# The interface between a nanobody and EngB

The target was the bacterial probable GTP-binding protein EngB: MQIKSAEFITSASGLEQCPDWAHPEFAFIGRSNVGKSSLINLLANRSALAKVSATPGKTRLLNFFLINGAWSLVDLPGYGFAKVAESEKFDFNERAGDYLERRPNLRRVFVLIDSRHKPQRIDLDFLSWLGGTGVPFSLVFTKTDKQSAAKTKAAIALFEETLAPLVPVLPEVLTSSAKTRDGRSAILHAIFTC

The starting nanobody, numbered sequentially rather than by an antibody scheme, was: QVQLVESGGGLVQAGGSLTLSCVASGRTLSIHVMGWFRQAPGKEREFVAAILFNGGNTNYADSVKGRFTISRDDAKNTVYLQMNSLKPEETAVYYCAASAGFHLDAGTTKYKYWGQGTQVTVSS

Structure prediction before any mutation:
Amino acid sequence: MQIKSAEFITSASGLEQCPDWAHPEFAFIGRSNVGKSSLINLLANRSALAKVSATPGKTRLLNFFLINGAWSLVDLPGYGFAKVAESEKFDFNERAGDYLERRPNLRRVFVLIDSRHKPQRIDLDFLSWLGGTGVPFSLVFTKTDKQSAAKTKAAIALFEETLAPLVPVLPEVLTSSAKTRDGRSAILHAIFTC
Amino acid sequence: QVQLVESGGGLVQAGGSLTLSCVASGRTLSIHVMGWFRQAPGKEREFVAAILFNGGNTNYADSVKGRFTISRDDAKNTVYLQMNSLKPEETAVYYCAASAGFHLDAGTTKYKYWGQGTQVTVSS
Repeated sequence: MQIKSAEFITSASGLEQCPDWAHPEFAFIGRSNVGKSSLINLLANRSALAKVSATPGKTRLLNFFLINGAWSLVDLPGYGFAKVAESEKFDFNERAGDYLERRPNLRRVFVLIDSRHKPQRIDLDFLSWLGGTGVPFSLVFTKTDKQSAAKTKAAIALFEETLAPLVPVLPEVLTSSAKTRDGRSAILHAIFTC
Repeated sequence: QVQLVESGGGLVQAGGSLTLSCVASGRTLSIHVMGWFRQAPGKEREFVAAILFNGGNTNYADSVKGRFTISRDDAKNTVYLQMNSLKPEETAVYYCAASAGFHLDAGTTKYKYWGQGTQVTVSS
């Protein structure tokens, strides 16, 4: 797929403020520091597109980007912020959960996992919840350039083994590195085949 | 706004069993985790168990593993705590708690909504 245009459209504080359009939506979610902004910029082939999402006040919102005037990349607030008050975390989780369960335009969720860590319970709990919703999702293992291919393969295998009893169906697994640009084509292909 | 109402507390002899229930009402579609905490006189509120609503994952305090079972009925927005082989030191007020989070957290600060509690008394 060739990306001809990518633009920020709006932020939404909840499901009711999301754009009223028929465009298919592809959501991205992950814990803080997992590399979500870098991945969004890589996919859109823009160096500063996701900087909007990192702006104070915007990290708490759903951020909508329109790609080629045809489909939307949706940047969701994360589910495991360590640096915010607990009351704010409740708001983030409520908004993300509402979108994931009830947004009719949502076609697939890409859940970003840092490839360098062993399976984390907070990620496994989120994925078990998401698996129960019936929404299609894929795992994107990030920062794969920070370790050997053998370590990445082992991390994925362990994660899949740990996740398997917690979800009805194991998701598609993708890898990415913003530094090397690896994984961009595979992720865009997953979007196109939806 | 979510309201939580516990029931099923009471007096039971040591070694006996009791089932607690907690019904959630209001904006319950935003609730992904429900759990139970307990508070004995003069002590801090402590984690007992939690359950994830879509996935079915559970978390238990070590002191209750194998004796307590948390379960849910999604259609009724209800969570149950089956307590078997009860001990006198488990005498406490048991609180239902709920969160919009996705993690089965043991910390009280991780739960936004709380019930008023139900007394469980385990006699020797």

All structures and all effects on binding were predicted by computation, and none was measured.

## The CDR loops around target Asp125 and Phe90

The first variant combined the binder mutations p.Leu52Val and p.Asn57His in CDR2 and was disfavored by the calculation relative to the starting design, which remained the baseline. Valine kept the contacts that leucine had made with target Asp125, Ser128 and Trp129. Histidine still hydrogen-bonded to target Asp125 and reached Leu124 and Leu166, but gave up the asparagine's bond to Ser128. Either that loss or the shorter side chain at position 52 may have been responsible.

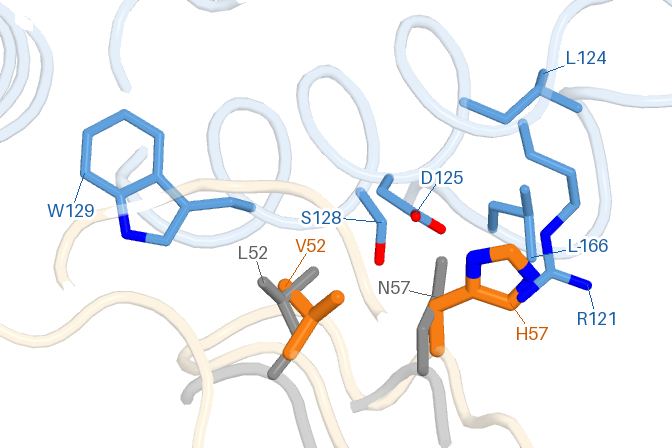
Binder p.Leu52Val and p.Asn57His, with old side chains in gray, new ones in orange, and target residues including Asp125, Ser128 and Trp129 in blue. Only one of the repeated predictions is pictured each time, with dashes for its possible hydrogen bonds; some don't hold up in repeat predictions, and the text doesn't count them.

In CDR3, p.Gly101Asn with p.Thr109Lys was favored, and the pair was carried forward as the new baseline. Whereas glycine had only grazed target Asn93, the asparagine hydrogen-bonded to it and lay against target Phe90. Position 109 stayed at the fringe of target Glu86 and Phe90. The added amide therefore seemed the likelier source of the gain, although the mutations were not tested separately.

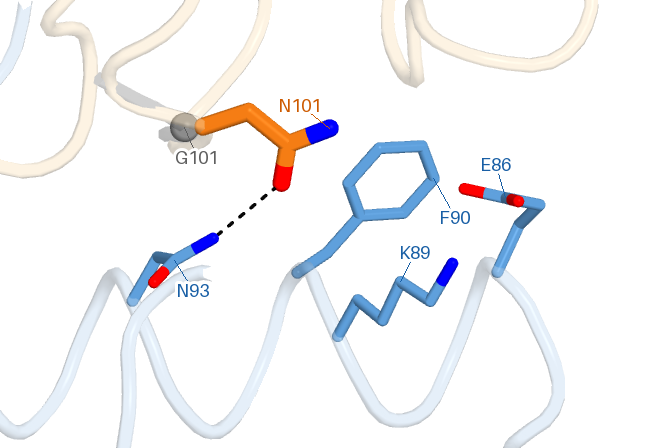
Binder p.Gly101Asn beside target Glu86, Lys89, Phe90 and Asn93.

Pairing p.Leu29Phe in CDR1 with p.Lys112Arg in CDR3 gave a strongly disfavored variant. In the baseline, binder Leu29 had skirted target Asp98, Glu101 and Arg102, while binder Lys112 had rested on target Phe90 and formed a salt bridge with Glu94. The variant could not be placed reliably on the target. Since arginine preserved the positive charge, side-chain size or shape at either site was a more plausible cause than a change in charge.

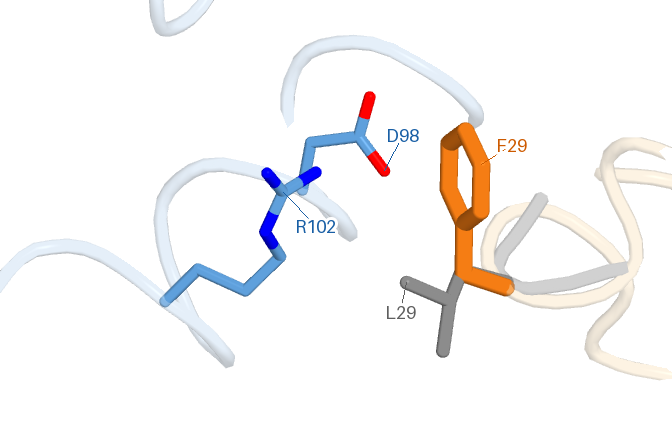
Binder p.Leu29Phe near target Asp98 and Arg102, with the variant laid onto the earlier design's pose.

When p.Leu29Phe was instead combined with the reversion p.Asn101Gly, the calculation heavily disfavored the result. The phenylalanine made contact with target Asp98, and binder Lys112 gained a salt bridge to target Asp91, but glycine surrendered the packing against target Phe90 and the hydrogen bond to Asn93. This was consistent with a useful role for binder Asn101, although Phe29 may have contributed to the decline.

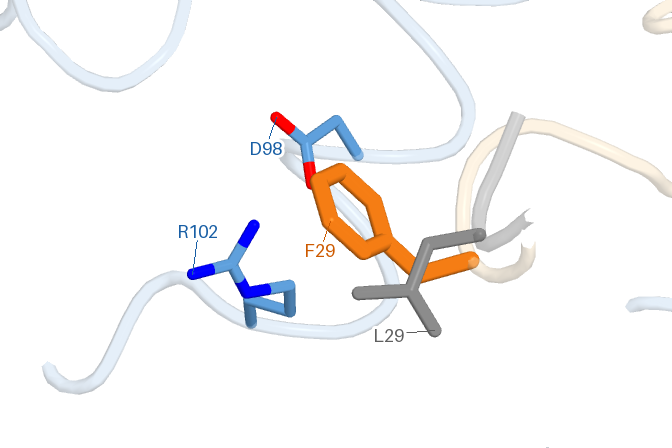
Binder p.Leu29Phe with target Asp98 and Arg102.

The variant carrying p.Leu52Ser in CDR2 and p.Leu104Gly in CDR3 was sharply disfavored. Binder Leu52 had covered target Asp125, Ser128 and Trp129, and binder Leu104 had both packed against Asp125 and hydrogen-bonded to it through the backbone. No dependable arrangement was predicted without the leucines. Their removal probably stripped away nonpolar packing, and glycine, though capable of the same backbone bond, may have loosened the loop.

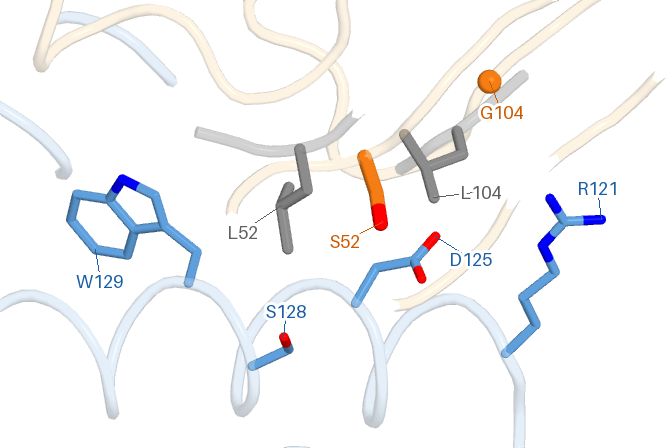
Binder p.Leu52Ser and p.Leu104Gly with target Arg121, Asp125, Ser128 and Trp129.

## The target surfaces at Glu94 and Ser128

Introducing p.Ser30Arg in CDR1 and p.Ala100Pro in CDR3 produced a variant that the calculation favored, and it became the baseline. Serine had simply rested against target Glu94, whereas the long, positively charged arginine lay along Glu94 and Asp98 and formed salt bridges with them. Proline retained alanine's contacts with target Phe90 and Glu94. Charge complementarity with this acidic helix offered a ready explanation, but proline may also have helped by restricting the CDR3 backbone.

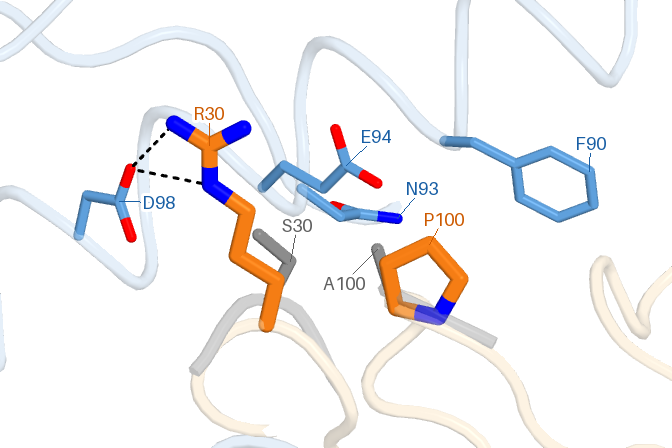
Binder p.Ser30Arg and p.Ala100Pro with target Phe90, Asn93, Glu94 and Asp98.

The CDR3 mutations p.Ser99Gly and p.Lys112Glu were strongly disfavored against this baseline. Binder Ser99 had made only glancing contact with target Phe90, but binder Lys112 had packed on that ring and paired with target Glu94. The variant's placement was too uncertain to interpret. A glutamate in place of the lysine would be expected to repel Glu94, and glycine may have added unhelpful flexibility.

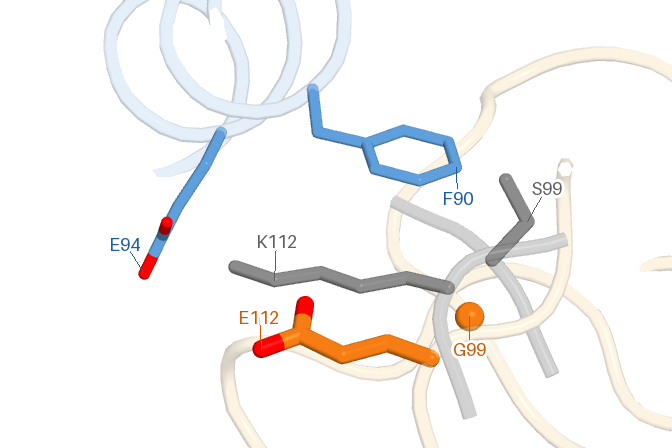
Binder p.Ser99Gly and p.Lys112Glu near target Phe90 and Glu94.

With p.Gly55Tyr in CDR2 and p.Ser99Arg in CDR3, the design was disfavored by a wide margin. The original residues had been small and peripheral, Gly55 near target Ser128 and Trp129, and Ser99 near target Phe90. No trustworthy complex emerged, so the new contacts were unknown. One or both sites may have lacked room for so large a side chain.

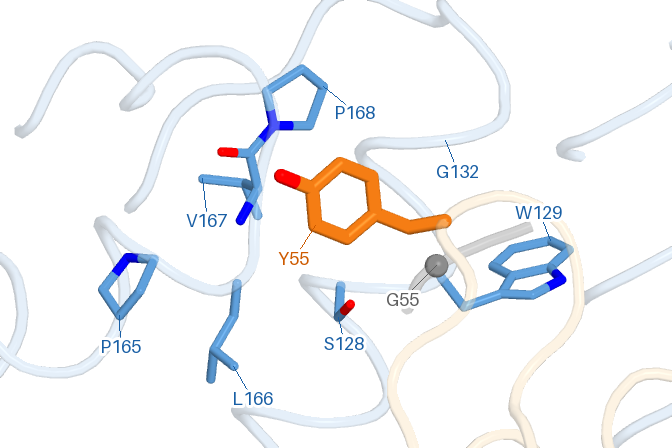
Binder p.Gly55Tyr among target Ser128, Trp129, Gly132 and Leu166.

Within CDR2, p.Gly55Asn together with p.Asn57Val was disfavored. The new Asn55 leaned on target Ser128 and hydrogen-bonded to the backbone of Ser128 and Leu166. Valine, however, had no polar side-chain group to sustain the bonds from binder Asn57 to target Asp125 and Ser128, and it scarcely reached the surface. As in the first variant, replacing Asn57 accompanied a decline, suggesting that its amide suited this polar site.

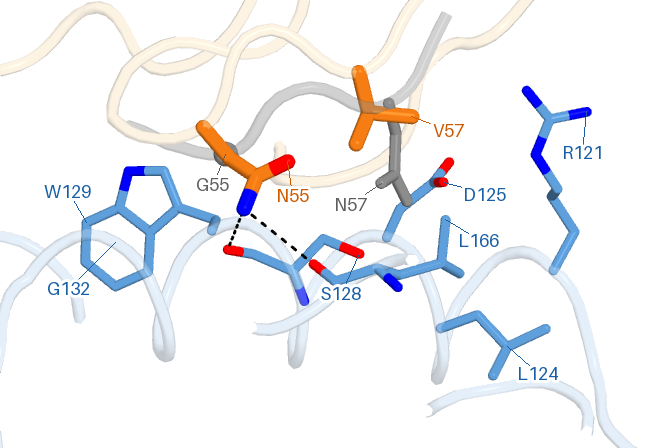
Binder p.Gly55Asn and p.Asn57Val with target Asp125, Ser128 and Leu166.

The adjacent CDR3 mutations p.Pro100Arg and p.Asn101Tyr were heavily disfavored by the calculation. Proline and asparagine had fitted against target Phe90, with the former also meeting Glu94 and the latter bonding to Asn93. Their much larger replacements yielded no reliable binding geometry, perhaps because this stretch of the loop lay too close to the target helix to accommodate them.

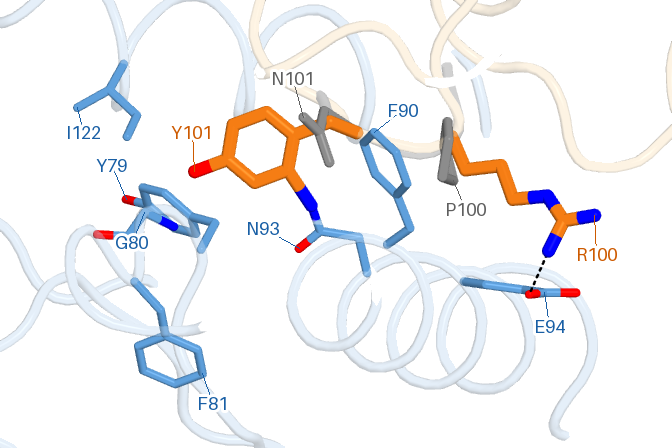
Binder p.Pro100Arg and p.Asn101Tyr with target Tyr79, Phe90, Asn93 and Glu94.

## The surroundings of target Trp129 and Glu86

A variant bearing p.His32Glu in CDR1 and p.Lys112Ala in CDR3 was strongly disfavored. Binder His32 had lain against target Trp129, and glutamate exchanged its ring for a negative charge facing an already acidic surface. Alanine could not reproduce the lysine's salt bridge to target Glu94. Either change could have mattered, but the predicted complex was too uncertain to distinguish them.

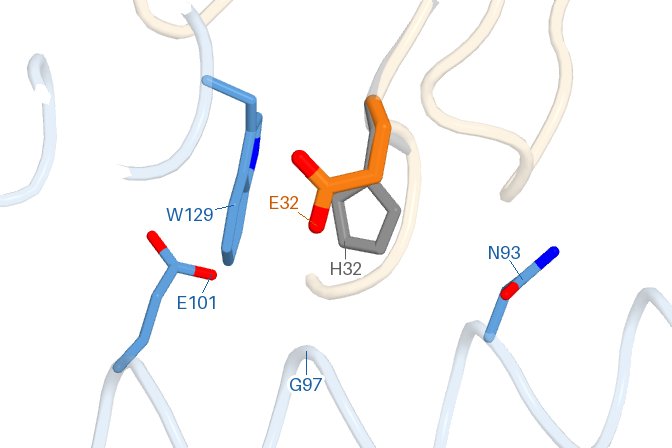
Binder p.His32Glu near target Asn93, Gly97, Glu101 and Trp129, with the variant laid onto the earlier design's pose.

For p.Asn101Asp with p.His103Phe, both in CDR3, the calculation was sharply unfavorable. Aspartate preserved the contacts with target Phe90 and Asn93 but brought a like charge close to Glu86. Phenylalanine packed against target Tyr79, Gly80 and Ile122, abandoning histidine's contact with Arg121 and its hydrogen bond to Asp125. Binder Phe102 also lost contact with target Tyr79. The new nonpolar packing apparently failed to offset the repulsion and the lost interactions.

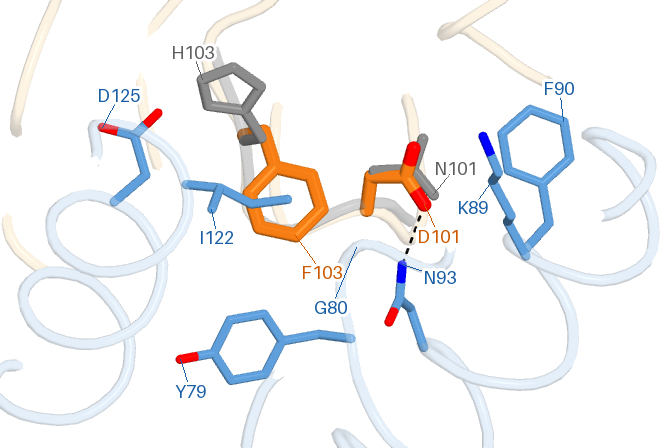
Binder p.Asn101Asp and p.His103Phe with target Tyr79, Phe90, Asn93, Ile122 and Asp125.

Combining p.Arg30Tyr in CDR1 with p.Phe53Pro in CDR2 left the design greatly disfavored. Tyrosine settled on target Glu101, and binder Arg27 took over the salt bridges to target Glu94 and Asp98. Proline engaged target Trp129 more closely than phenylalanine had, but binder His32 and Asn54 lost their packing on that ring, and Asn54 lost its hydrogen bond to target Glu101. Because the acidic residues still had a partner, the disturbance around Trp129 may have accounted for much of the cost.

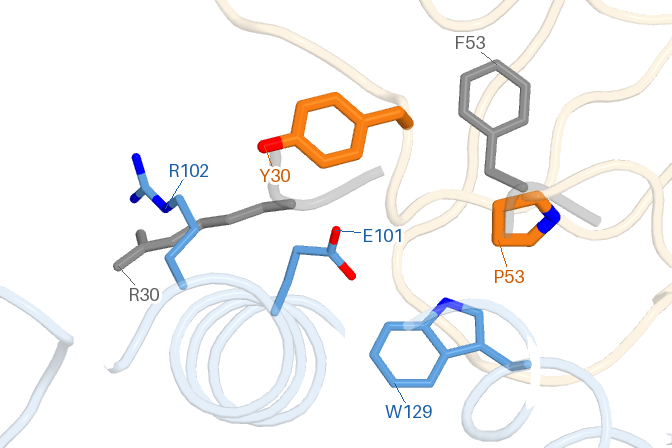
Binder p.Arg30Tyr and p.Phe53Pro with target Glu101, Arg102 and Trp129, with the old binder laid onto the new pose.

The mutations p.Asn54Gln in CDR2 and p.Pro100Ser in CDR3 were jointly disfavored by a large margin. Glutamine, longer by a methylene group, stayed against target Trp129 and Gly132 but no longer bonded to Glu101. Serine withdrew from target Phe90 and Glu94 and merely brushed Asn93. A new backbone hydrogen bond from binder Thr58 to target Arg121 evidently did not compensate.

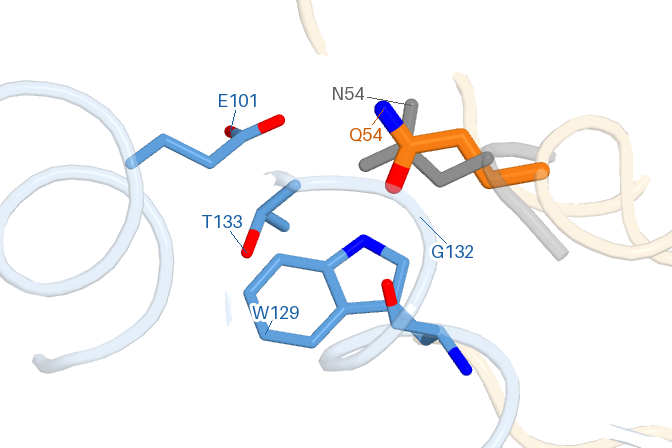
Binder p.Asn54Gln with target Glu101, Trp129, Gly132 and Thr133.

In CDR3, p.Asn101Gln accompanied by p.Leu104His was strongly disfavored. Glutamine remained on target Phe90 but directed its hydrogen bond to Glu86 instead of Asn93. Histidine bonded to target Arg121, while the packing and backbone bond that leucine had made with Asp125 disappeared. Although binder Phe102 gained contact with target Gly97, and binder His103 with target Asp125, the original polar partners seemed to matter more than their substitutes.

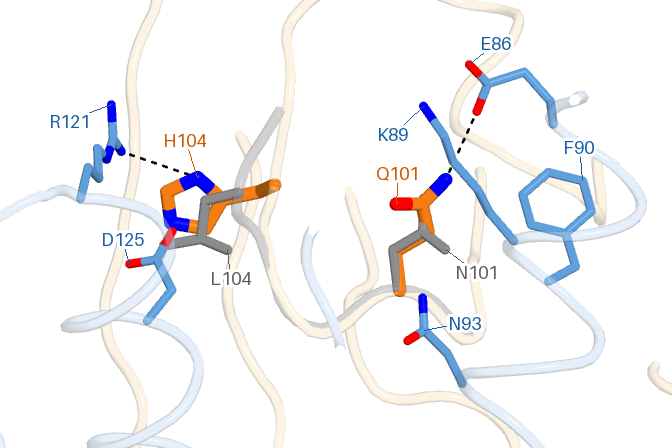
Binder p.Asn101Gln and p.Leu104His with target Glu86, Phe90, Asn93, Arg121 and Asp125.

When p.Asn54Ser in CDR2 was paired with p.Lys110Arg in CDR3, the calculation heavily disfavored the variant. Serine kept the packing on target Trp129 and Gly132 but traded the bond to Glu101 for bonds to the backbone of Trp129 and Thr133. Arginine lost the lysine's salt bridge to target Glu86 and only skimmed Phe90, and binder Asn57 lost its bond to target Ser128. Conserving a charge thus did not conserve its interaction, which may partly explain the outcome.

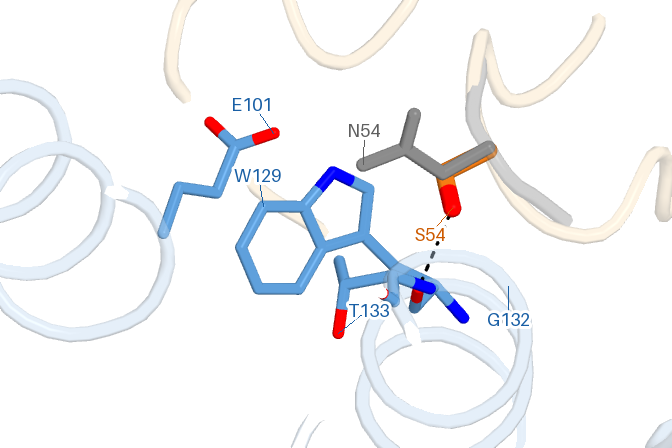
Binder p.Asn54Ser with target Glu101, Trp129, Gly132 and Thr133.

The combination of p.Phe53Leu in CDR2 and p.Tyr113Trp in CDR3 was essentially neutral, and the baseline was retained. Leucine, like phenylalanine, hardly engaged target Trp129. The larger tryptophan made fuller contact with target Glu94, while binder Asn54 lost its bond to target Glu101. These changes may have cancelled, or each may have mattered little.

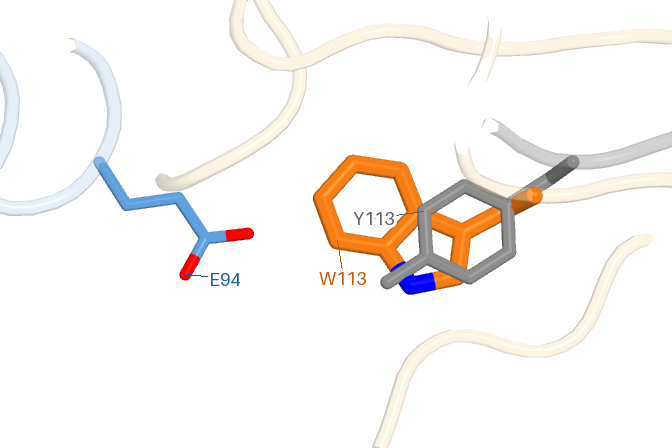
Binder p.Tyr113Trp beside target Glu94.

The variant with p.Leu29Pro in CDR1 and p.Leu52Tyr in CDR2 was sharply disfavored. Position 29 stayed peripheral, shifting from target Glu101 toward Arg102. Tyrosine kept contact with target Ser128 and Trp129 and hydrogen-bonded to the Asp125 backbone. However, binder Asn54 came away from target Trp129 and Gly132, and binder Asn57 lost its bond to target Asp125. The larger ring plausibly displaced its neighbors, although an effect of proline on CDR1 could not be excluded.

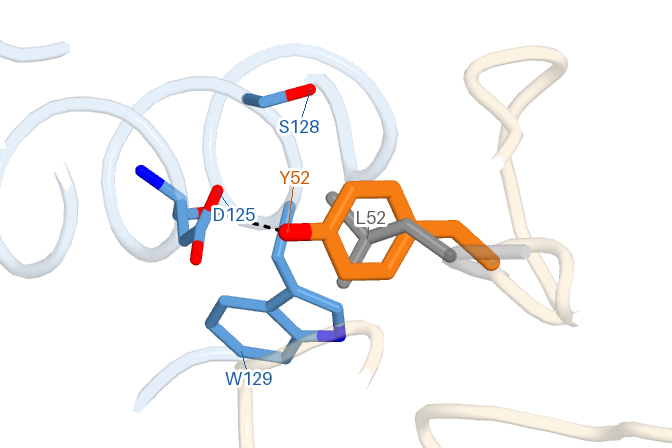
Binder p.Leu52Tyr with target Asp125, Ser128 and Trp129.

## The interface as a whole

The best design carried p.Ser30Arg, p.Ala100Pro, p.Gly101Asn and p.Thr109Lys. The calculation strongly favored it over the starting nanobody, and its interface was predicted with confidence.

Its sequence was: QVQLVESGGGLVQAGGSLTLSCVASGRTLRIHVMGWFRQAPGKEREFVAAILFNGGNTNYADSVKGRFTISRDDAKNTVYLQMNSLKPEETAVYYCAASPNFHLDAGTKKYKYWGQGTQVTVSS

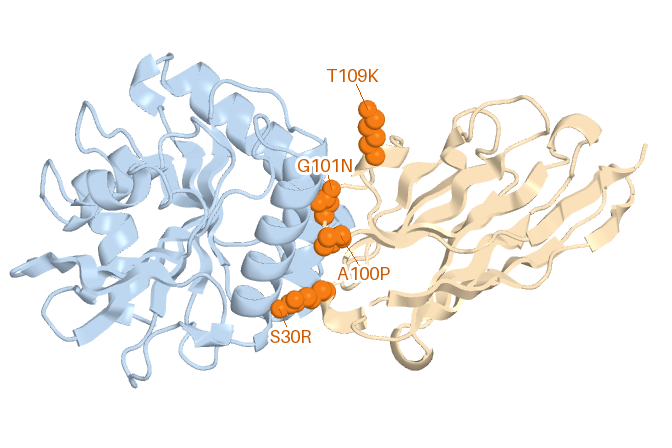
The whole final complex, with the target in pale blue, the binder in pale orange and the side chains that differ from the start as orange spheres.

Along the target's helical stretch from Glu86 to Asp98, the predictions favored positive binder side chains opposite the acids: Arg30 for Glu94 and Asp98, Lys112 for Glu94, and Lys110 for Glu86. They also favored compact residues against target Phe90, namely Pro100 and Asn101, whose short, neutral amide reached target Asn93.

Around target Asp125 and Trp129, the preferred designs combined moderate-sized nonpolar groups with well-placed hydrogen bonds. Binder Leu52, Leu104 and the ring of His32 supplied packing, as did the aromatic Phe102, which was never varied. Binder Asn57, His103 and the Leu104 backbone bonded to target Asp125, Asn57 also bonded to target Ser128, and binder Asn54 lay on target Trp129 and Gly132.

The predictions argued against acidic residues at binder positions 32, 101 and 112, added bulk at 52, 55 and 99 to 101, and shortening the leucines at 52 and 104. Even conservative exchanges of lysine for arginine or asparagine for glutamine appeared only in disfavored variants. Because every variant changed two residues, these preferences remained inferences from paired mutations and their modelled contacts.